# Side-chain preferences of a minibinder for a DUF1573 protein

The target was a DUF1573 domain-containing protein from Bacteroidota, or possibly one domain of it.

Target sequence: MKYRKVNHIFTFLLVLLITGCSHHRTENTKEAAIPDTSHALPYITFEQQAIDLGRIVEGETAGVTFHFKNTGKANLIIKDVQASCGCTIPKWDKEPVPSDEEGSIQVFFNTTGRTGLQNKSVRIISNAANNEVILAVTAEVIPQN

Starting minibinder sequence: MLYLKYTYETDDITIEIYEDDDGEVTRLYAYRNSTGKGVYFRDTNATEEEIDEIVEEMLEILA

Backbone model:
Amino acid sequence: MKYRKVNHIFTFLLVLLITGCSHHRTENTKEAAIPDTSHALPYITFEQQAIDLGRIVEGETAGVTFHFKNTGKANLIIKDVQASCGCTIPKWDKEPVPSDEEGSIQVFFNTTGRTGLQNKSVRIISNAANNEVILAVTAEVIPQN
Amino acid sequence: MLYLKYTYETDDITIEIYEDDDGEVTRLYAYRNSTGKGVYFRDTNATEEEIDEIVEEMLEILA
């Protein structure tokens, strides 16, 4: 079905042969040299950093997608996604996003018990040069009477 | 403005996928038939692969 793209099986076998754990025990030795950080880091660029869901009836969950692109030259890794109270961040994509490739973050907002104007923030922590990005979700939650 | 493109159903959950005038999927709605409680997903601008992922998350929320 979907995950059958197994043509790279031999690659996993090579990693197995190296016995990774025996020598890669601890890596407390920081970064040796000073890399070219201006071009060695990814950059996360969002299409929109604020999205208005409009009017929502209390009692349901609403979701929205934030699209972004890695406009830097290294692989982008989303380390953490933190949301305001009432938001659910399902699984955010932990796979690296290569240079010039796109990705998305899905946010779900549970409206139960939250009426009126709601402003929610979502903090994206990554290895990018702009390593912290704040996204906003706004909605007007109408009571169910 | 919004046109129902596809309905996907299980025993107790129905998923509706809507398109706008440009043929882009912009809204999904999934609900549990027995209770009517649902999950909306709005403003997607999603590819077909992203839609599949969104549906999976909506099903987990309703589970």

Every structure and binding outcome described here was predicted by computation, and none was measured.

## The fourth strand and its neighbors

The first mutant combined F41Y and A63Q. Phe41, on the binder's fourth strand, lay against target Gly63, Val64, Thr65, Gln106 and Phe108, while Ala63 was in a loop without lasting contact. The pair was predicted to be advantageous and was kept. In a shifted pose, Tyr41 retained most of the packing and hydrogen-bonded to target Thr65 and the backbone of Val64 and Thr65. Since Gln63 stayed clear of the target, the new hydroxyl was the likelier cause.

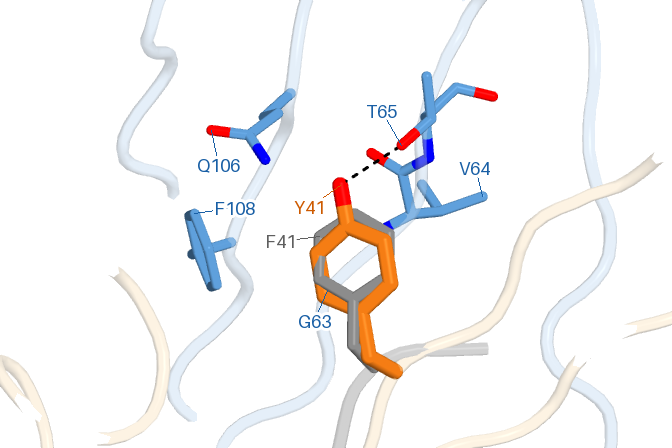
F41Y beside target Val64, Thr65 and Phe108, with the old side chain gray, the new one orange and target residues blue. Throughout, dashed lines are the polar contacts of just the one model drawn; the text goes by what most predictions agree on, which may be fewer bonds.

Y41E, T44V, E53A and E57L were then applied together. Besides Tyr41, they replaced loop residue Thr44, whose backbone bonded to target His67, and two helix residues: Glu53, which had no stable partner, and Glu57, which touched target Phe108 and formed a salt bridge with Lys91. This mutant was expected to be a far weaker binder and was discarded. No reliable complex emerged, perhaps because glutamate put a charge where a ring had been packed.

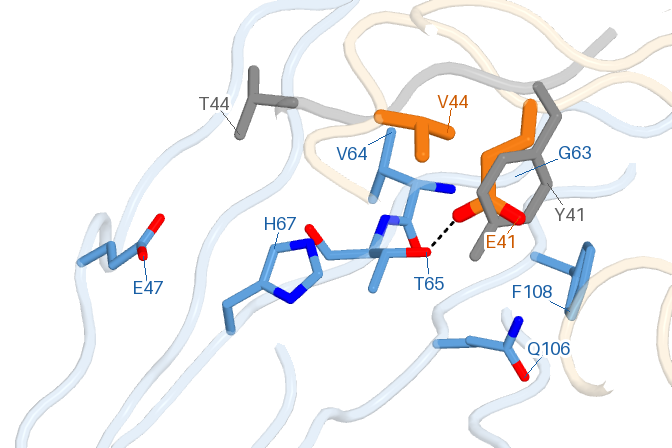
Y41E and T44V near target Thr65, His67 and Phe108.

Another mutant carried T10K, G38R, Y40I and R42F. Thr10 made no lasting contact, and Gly38 grazed target Glu60 and Thr61. Tyr40 and Arg42 paired with the target's backbone and rested on its Ala62 and Leu53, respectively. The set was computed to be favorable and became the best design so far. The pose moved, with Arg38 forming a salt bridge to target Glu60, Ile40 covering Glu60 and Ala62, and Phe42 meeting Leu53, Ile56 and Val64. Charge pairing and hydrophobic burial may both have contributed, whereas Lys10 found no partner.

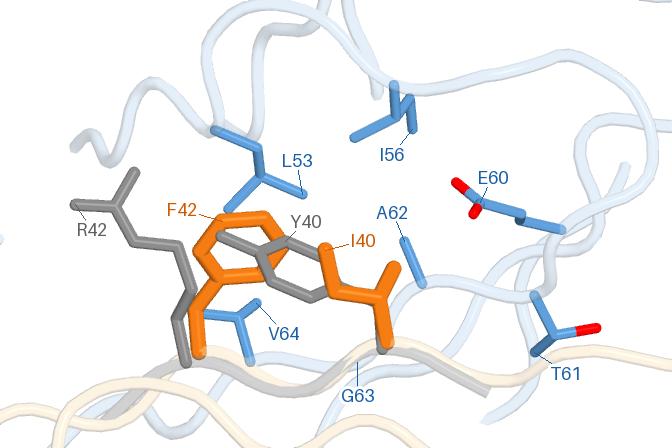
R42F and Y40I with target Leu53, Ile56, Glu60, Ala62 and Val64.

R38F and I40F placed rings at the two binder positions that touched target Glu60. The prediction was that they would be severely damaging, so neither was retained. The binder had no dependable placement, plausibly because it had lost a complementary charge and gained bulk beside an acidic residue.

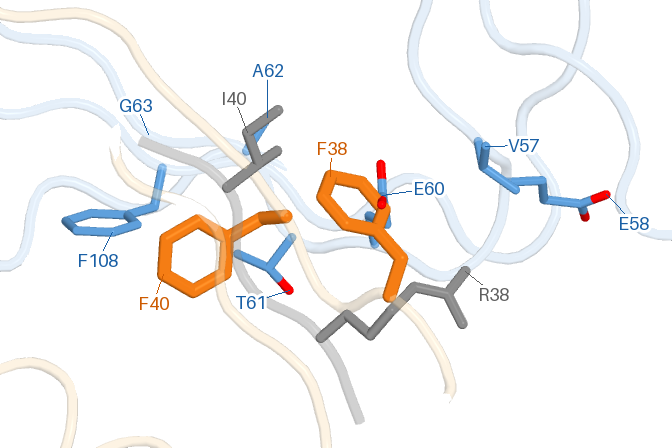
R38F and I40F overlaid on the earlier pose, near target Glu60, Thr61 and Ala62.

The next mutant comprised I40Q, Y41F, D43A and E57K. Ile40 had covered target Glu60 and Ala62, Tyr41 had bonded to Thr65, Asp43 to Thr65 and His67, and Glu57 had leaned on Phe108. Together the mutations were predicted to be harmful and were dropped. Gln40 and Lys57 gained hydrogen bonds to target Glu60 and Gln106, respectively, but the bonds of Tyr41 and Asp43 vanished, along with the backbone pairing of Phe42 with target Thr65. Weaker anchoring around Thr65 probably outweighed the gains.

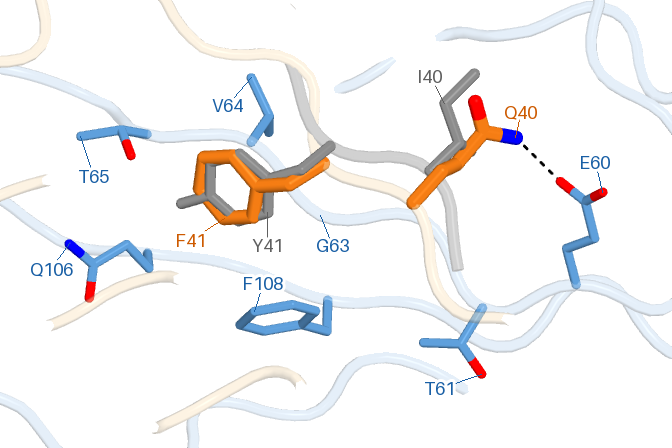
Y41F and I40Q with target Glu60, Val64, Thr65 and Phe108.

R38N and D43Q neutralized the binder's arginine at target Glu60 and its aspartate at Thr65 and His67. A much weaker binder was expected, and the pair was set aside. In the shifted complex Gln43 preserved the hydrogen bonds, but Asn38 lost both the salt bridge and the backbone pairing with target Thr61, making position 38 the stronger suspect.

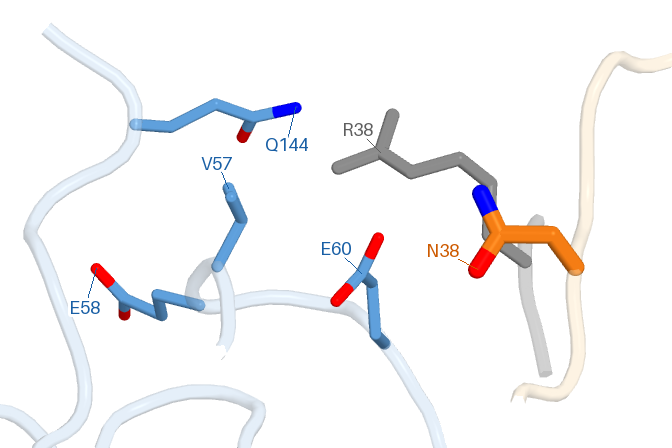
R38N near target Val57, Glu58 and Glu60.

R38S replaced the same arginine, this time alongside E57F at the helix position resting on target Phe108. The combination was computed to be unfavorable and was not adopted. Ser38 kept the backbone pairing but no longer touched target Glu60, while Phe57 spread across Pro90, Lys91 and Phe108. The extra packing apparently could not make up for the arginine.

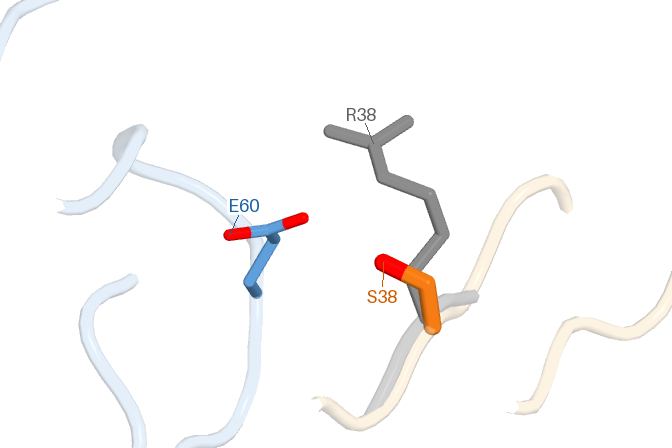
R38S beside target Glu60, with the old binder overlaid on the new pose.

R38F, Y41N, D43E and I61P altered the strand's contacts with target Glu60, Thr65 and His67, as well as the helix residue lying on Thr61 and Phe108. Predicted to be highly damaging, the mutant was abandoned. It yielded no trustworthy complex. Losing the arginine or the ring, or distorting the helix with proline, could each have been responsible.

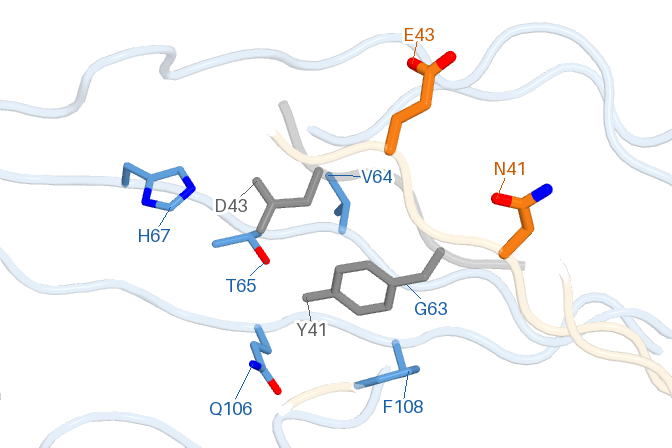
Y41N and D43E overlaid on the earlier pose, near target Thr65, His67 and Phe108.

## The helix and the adjoining loop

E53T and E57L removed two acidic side chains from the binder's helix. In the model of the best design so far, Glu53 paired with target Lys91 and Glu57 touched Phe108. The mutations were predicted to be tolerated, with no clear gain, and were not carried forward. Thr53 only brushed target Gln106, while Leu57 contacted Pro90, Gln106 and Phe108. New packing may have offset the lost salt bridge, and the result suggested that E57L had not driven the earlier loss with Y41E.

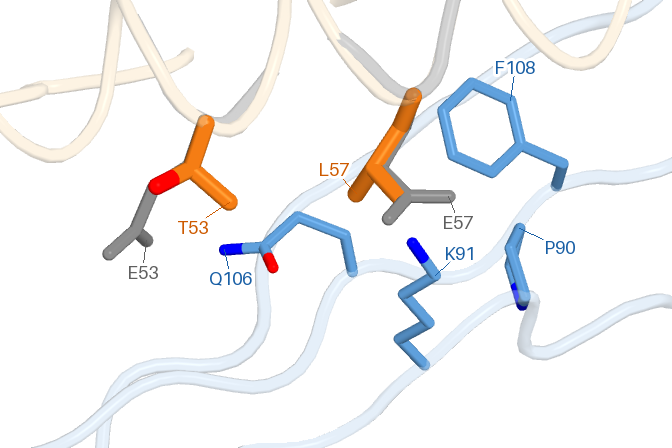
E57L and E53T with target Pro90, Lys91, Gln106 and Phe108, the old binder overlaid on the new pose.

T44D and E53K changed a loop residue that skimmed target His67 and reversed the charge facing Lys91. This mutant was expected to be a stronger binder, and both mutations were kept. Lys53 formed a salt bridge with target Asp93, and binder Glu50 gained a hydrogen bond to target His67. Asp44 sat near the like-charged target Glu47, so the lysine seemed the more plausible source of the gain.

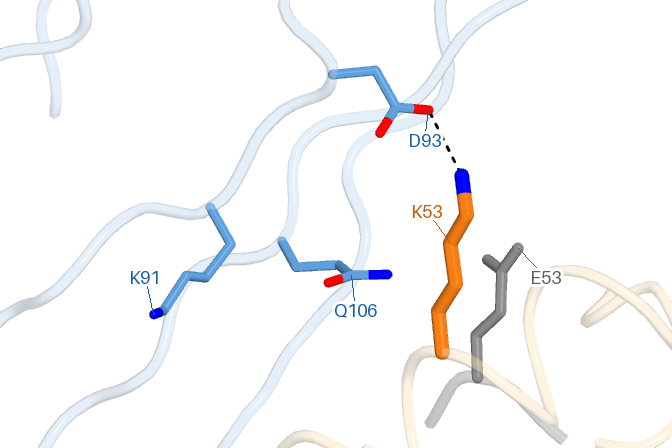
E53K with target Lys91, Asp93 and Gln106.

## Contacts around target Glu60, Thr65 and Phe108

The mutations R38Q, I40Q, Y41T and D44L came next. Arg38 now showed only backbone pairing with target Thr61, Ile40 covered Glu60 and Ala62, Tyr41 bridged Thr65 and Phe108, and Asp44 neighbored Glu47. The set was computed to be strongly unfavorable and was rejected. No credible pose was found, so any relief of repulsion at position 44 was presumably outweighed by the changes to the strand.

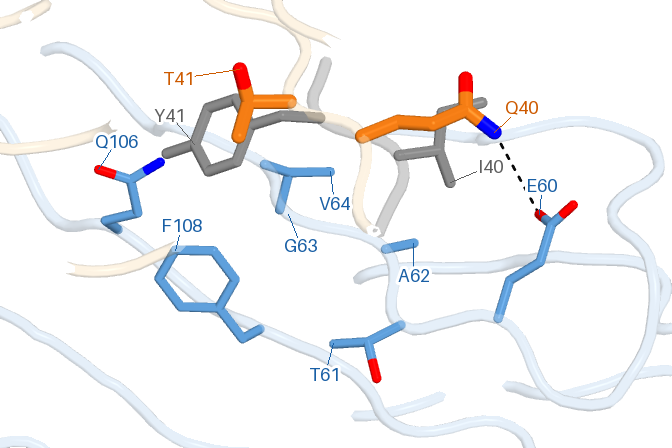
I40Q and Y41T near target Glu60, Ala62, Val64 and Phe108.

Y29R, A30G, T47S and L59I involved binder residues in the third strand, a loop and the helix, none in steady contact with the target. They were predicted to be helpful and were incorporated. Only Arg29 reached the target, just grazing Glu60. A positive charge might suit that neighborhood, but the contacts did not explain the gain.

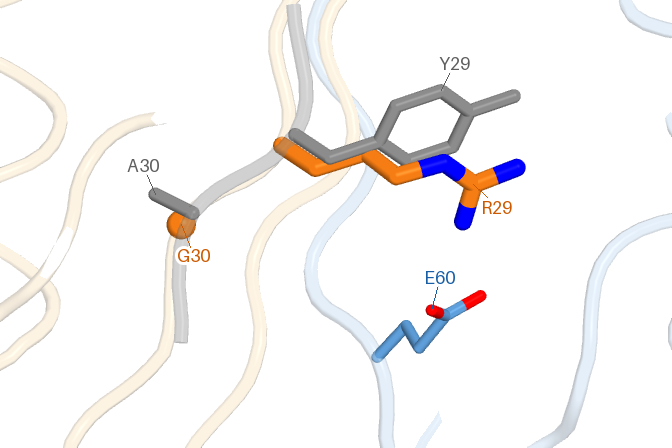
Y29R and A30G near target Glu60.

A further mutant joined R29F with E50V, E57H and M58Y. Arg29 had been near target Glu60, Glu50 had bonded to His67 and Ser104, Glu57 had engaged Lys91 and Phe108, and Met58 had brushed Phe108. The design was expected to be a far weaker binder and went no further. Phe29 and Val50 lost contact, and His57 kept the packing without the salt bridge. Tyr58 bonded to the backbone of target Thr61 and Gly63, and in the shifted pose binder Val39 replaced Arg38 in pairing with Thr61. Lost polar contacts and a displaced strand were both possible causes.

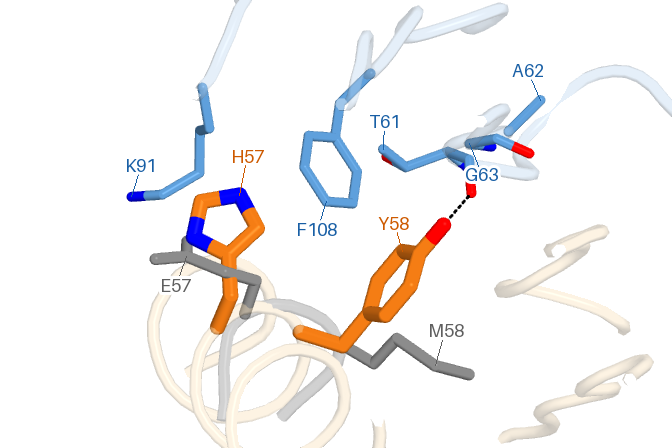
E57H and M58Y with target Thr61, Gly63, Lys91 and Phe108, the old binder overlaid on the new pose.

Y41L and I61M substituted the tyrosine anchored at target Thr65 and the isoleucine on Thr61 and Phe108. The pair was predicted to be very harmful and was left out. Leu41 made no hydrogen bonds and touched only target Gly63 and Phe108, Met61 lost Thr61, and the salt bridge from Lys53 to target Asp93 disappeared. Leucine probably could supply neither the ring's breadth nor its polar tip.

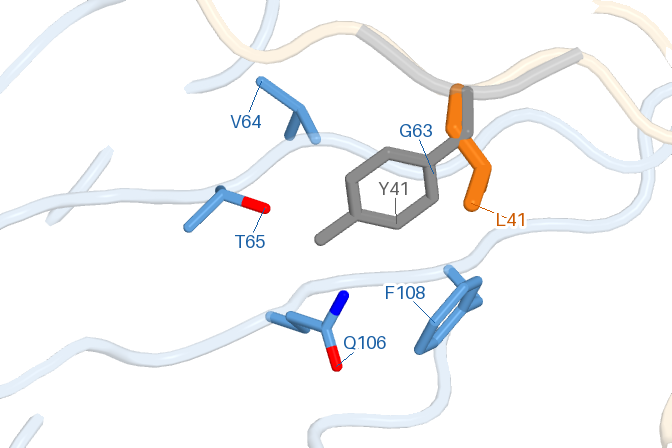
Y41L with target Gly63, Val64, Thr65 and Phe108.

R38V, I40E, F42Y and K53L affected the binder's contacts with target Glu60, Ala62, the Leu53–Ile56–Val64 patch and Asp93. This combination was computed to be markedly unfavorable and was not kept. Backbone pairing survived, but Glu40 brought a like charge to target Glu60, Tyr42 lost Ile56, and the salt bridges to Asp93 and Lys91 were gone. Pairing alone seemed insufficient when the side chains were mismatched.

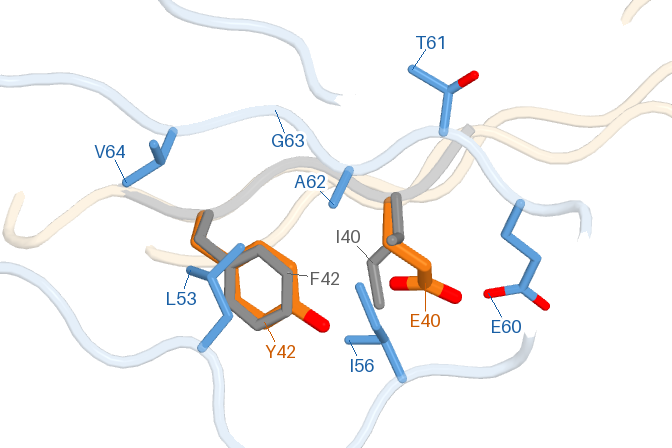
F42Y and I40E with target Leu53, Ile56, Glu60 and Val64.

## The second and third strands

I17V and R32N changed binder strand residues that had no persistent target contact. They were predicted to be harmless but offered no advantage and were not adopted. Neither replacement engaged the target, consistent with the unchanged outcome.

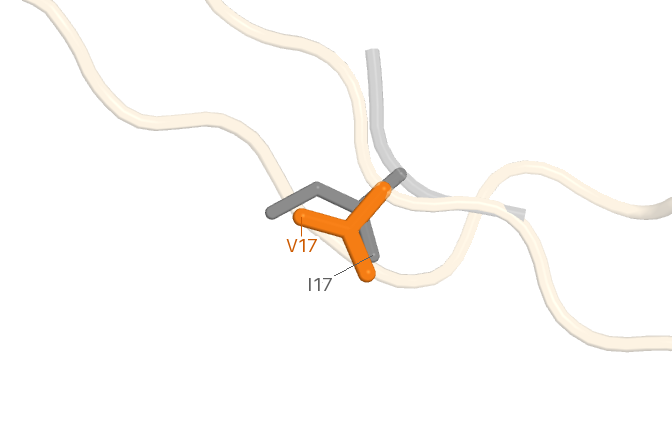
I17V, with no target residue close enough to be drawn.

## What the target favored

The best design overall carried T10K, Y29R, A30G, G38R, Y40I, F41Y, R42F, T44D, T47S, E53K, L59I and A63Q. It had a confidently modelled interface and was expected to be a far stronger binder than the starting design.

Final sequence: MLYLKYTYEKDDITIEIYEDDDGEVTRLRGYRNSTGKRVIYFDDNASEEEIDKIVEEMIEILQ

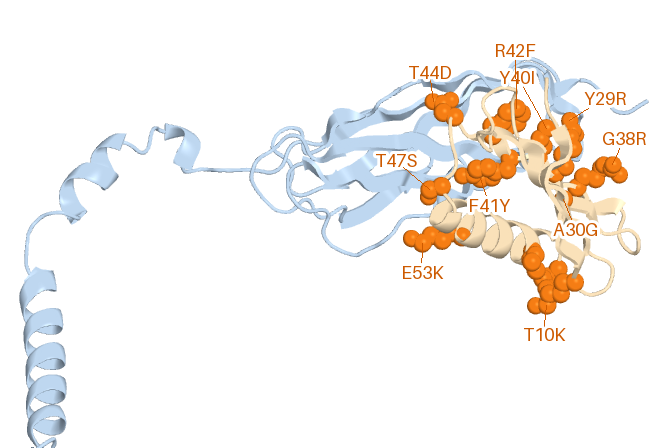
The final complex, with the target pale blue, the binder pale orange and side chains differing from the start as orange spheres.

The predictions favored a binder strand paired with the backbone of target Thr61, Gly63 and Thr65. Along it they preferred arginine at 38 near target Glu60, although its salt bridge did not persist, and isoleucine at 40 over Glu60 and Ala62. They also favored tyrosine at 41, packing on target Phe108 and bonding to Thr65, phenylalanine at 42 against Leu53, Ile56 and Val64, and a hydrogen-bonding residue at 43 for Thr65 and His67.

On the helix, the favored arrangement placed Glu50 at target His67 and Ser104, Lys53 at Asp93, and Ile61 on Thr61 and Phe108. Position 57 accepted glutamate or leucine beside target Phe108. The changes to avoid were replacing binder Arg38 or Tyr41, placing an acid beside target Glu60, and removing the hydrogen bonds around target Thr65 and His67. Because mutations always came in groups, each of these preferences remained an inference.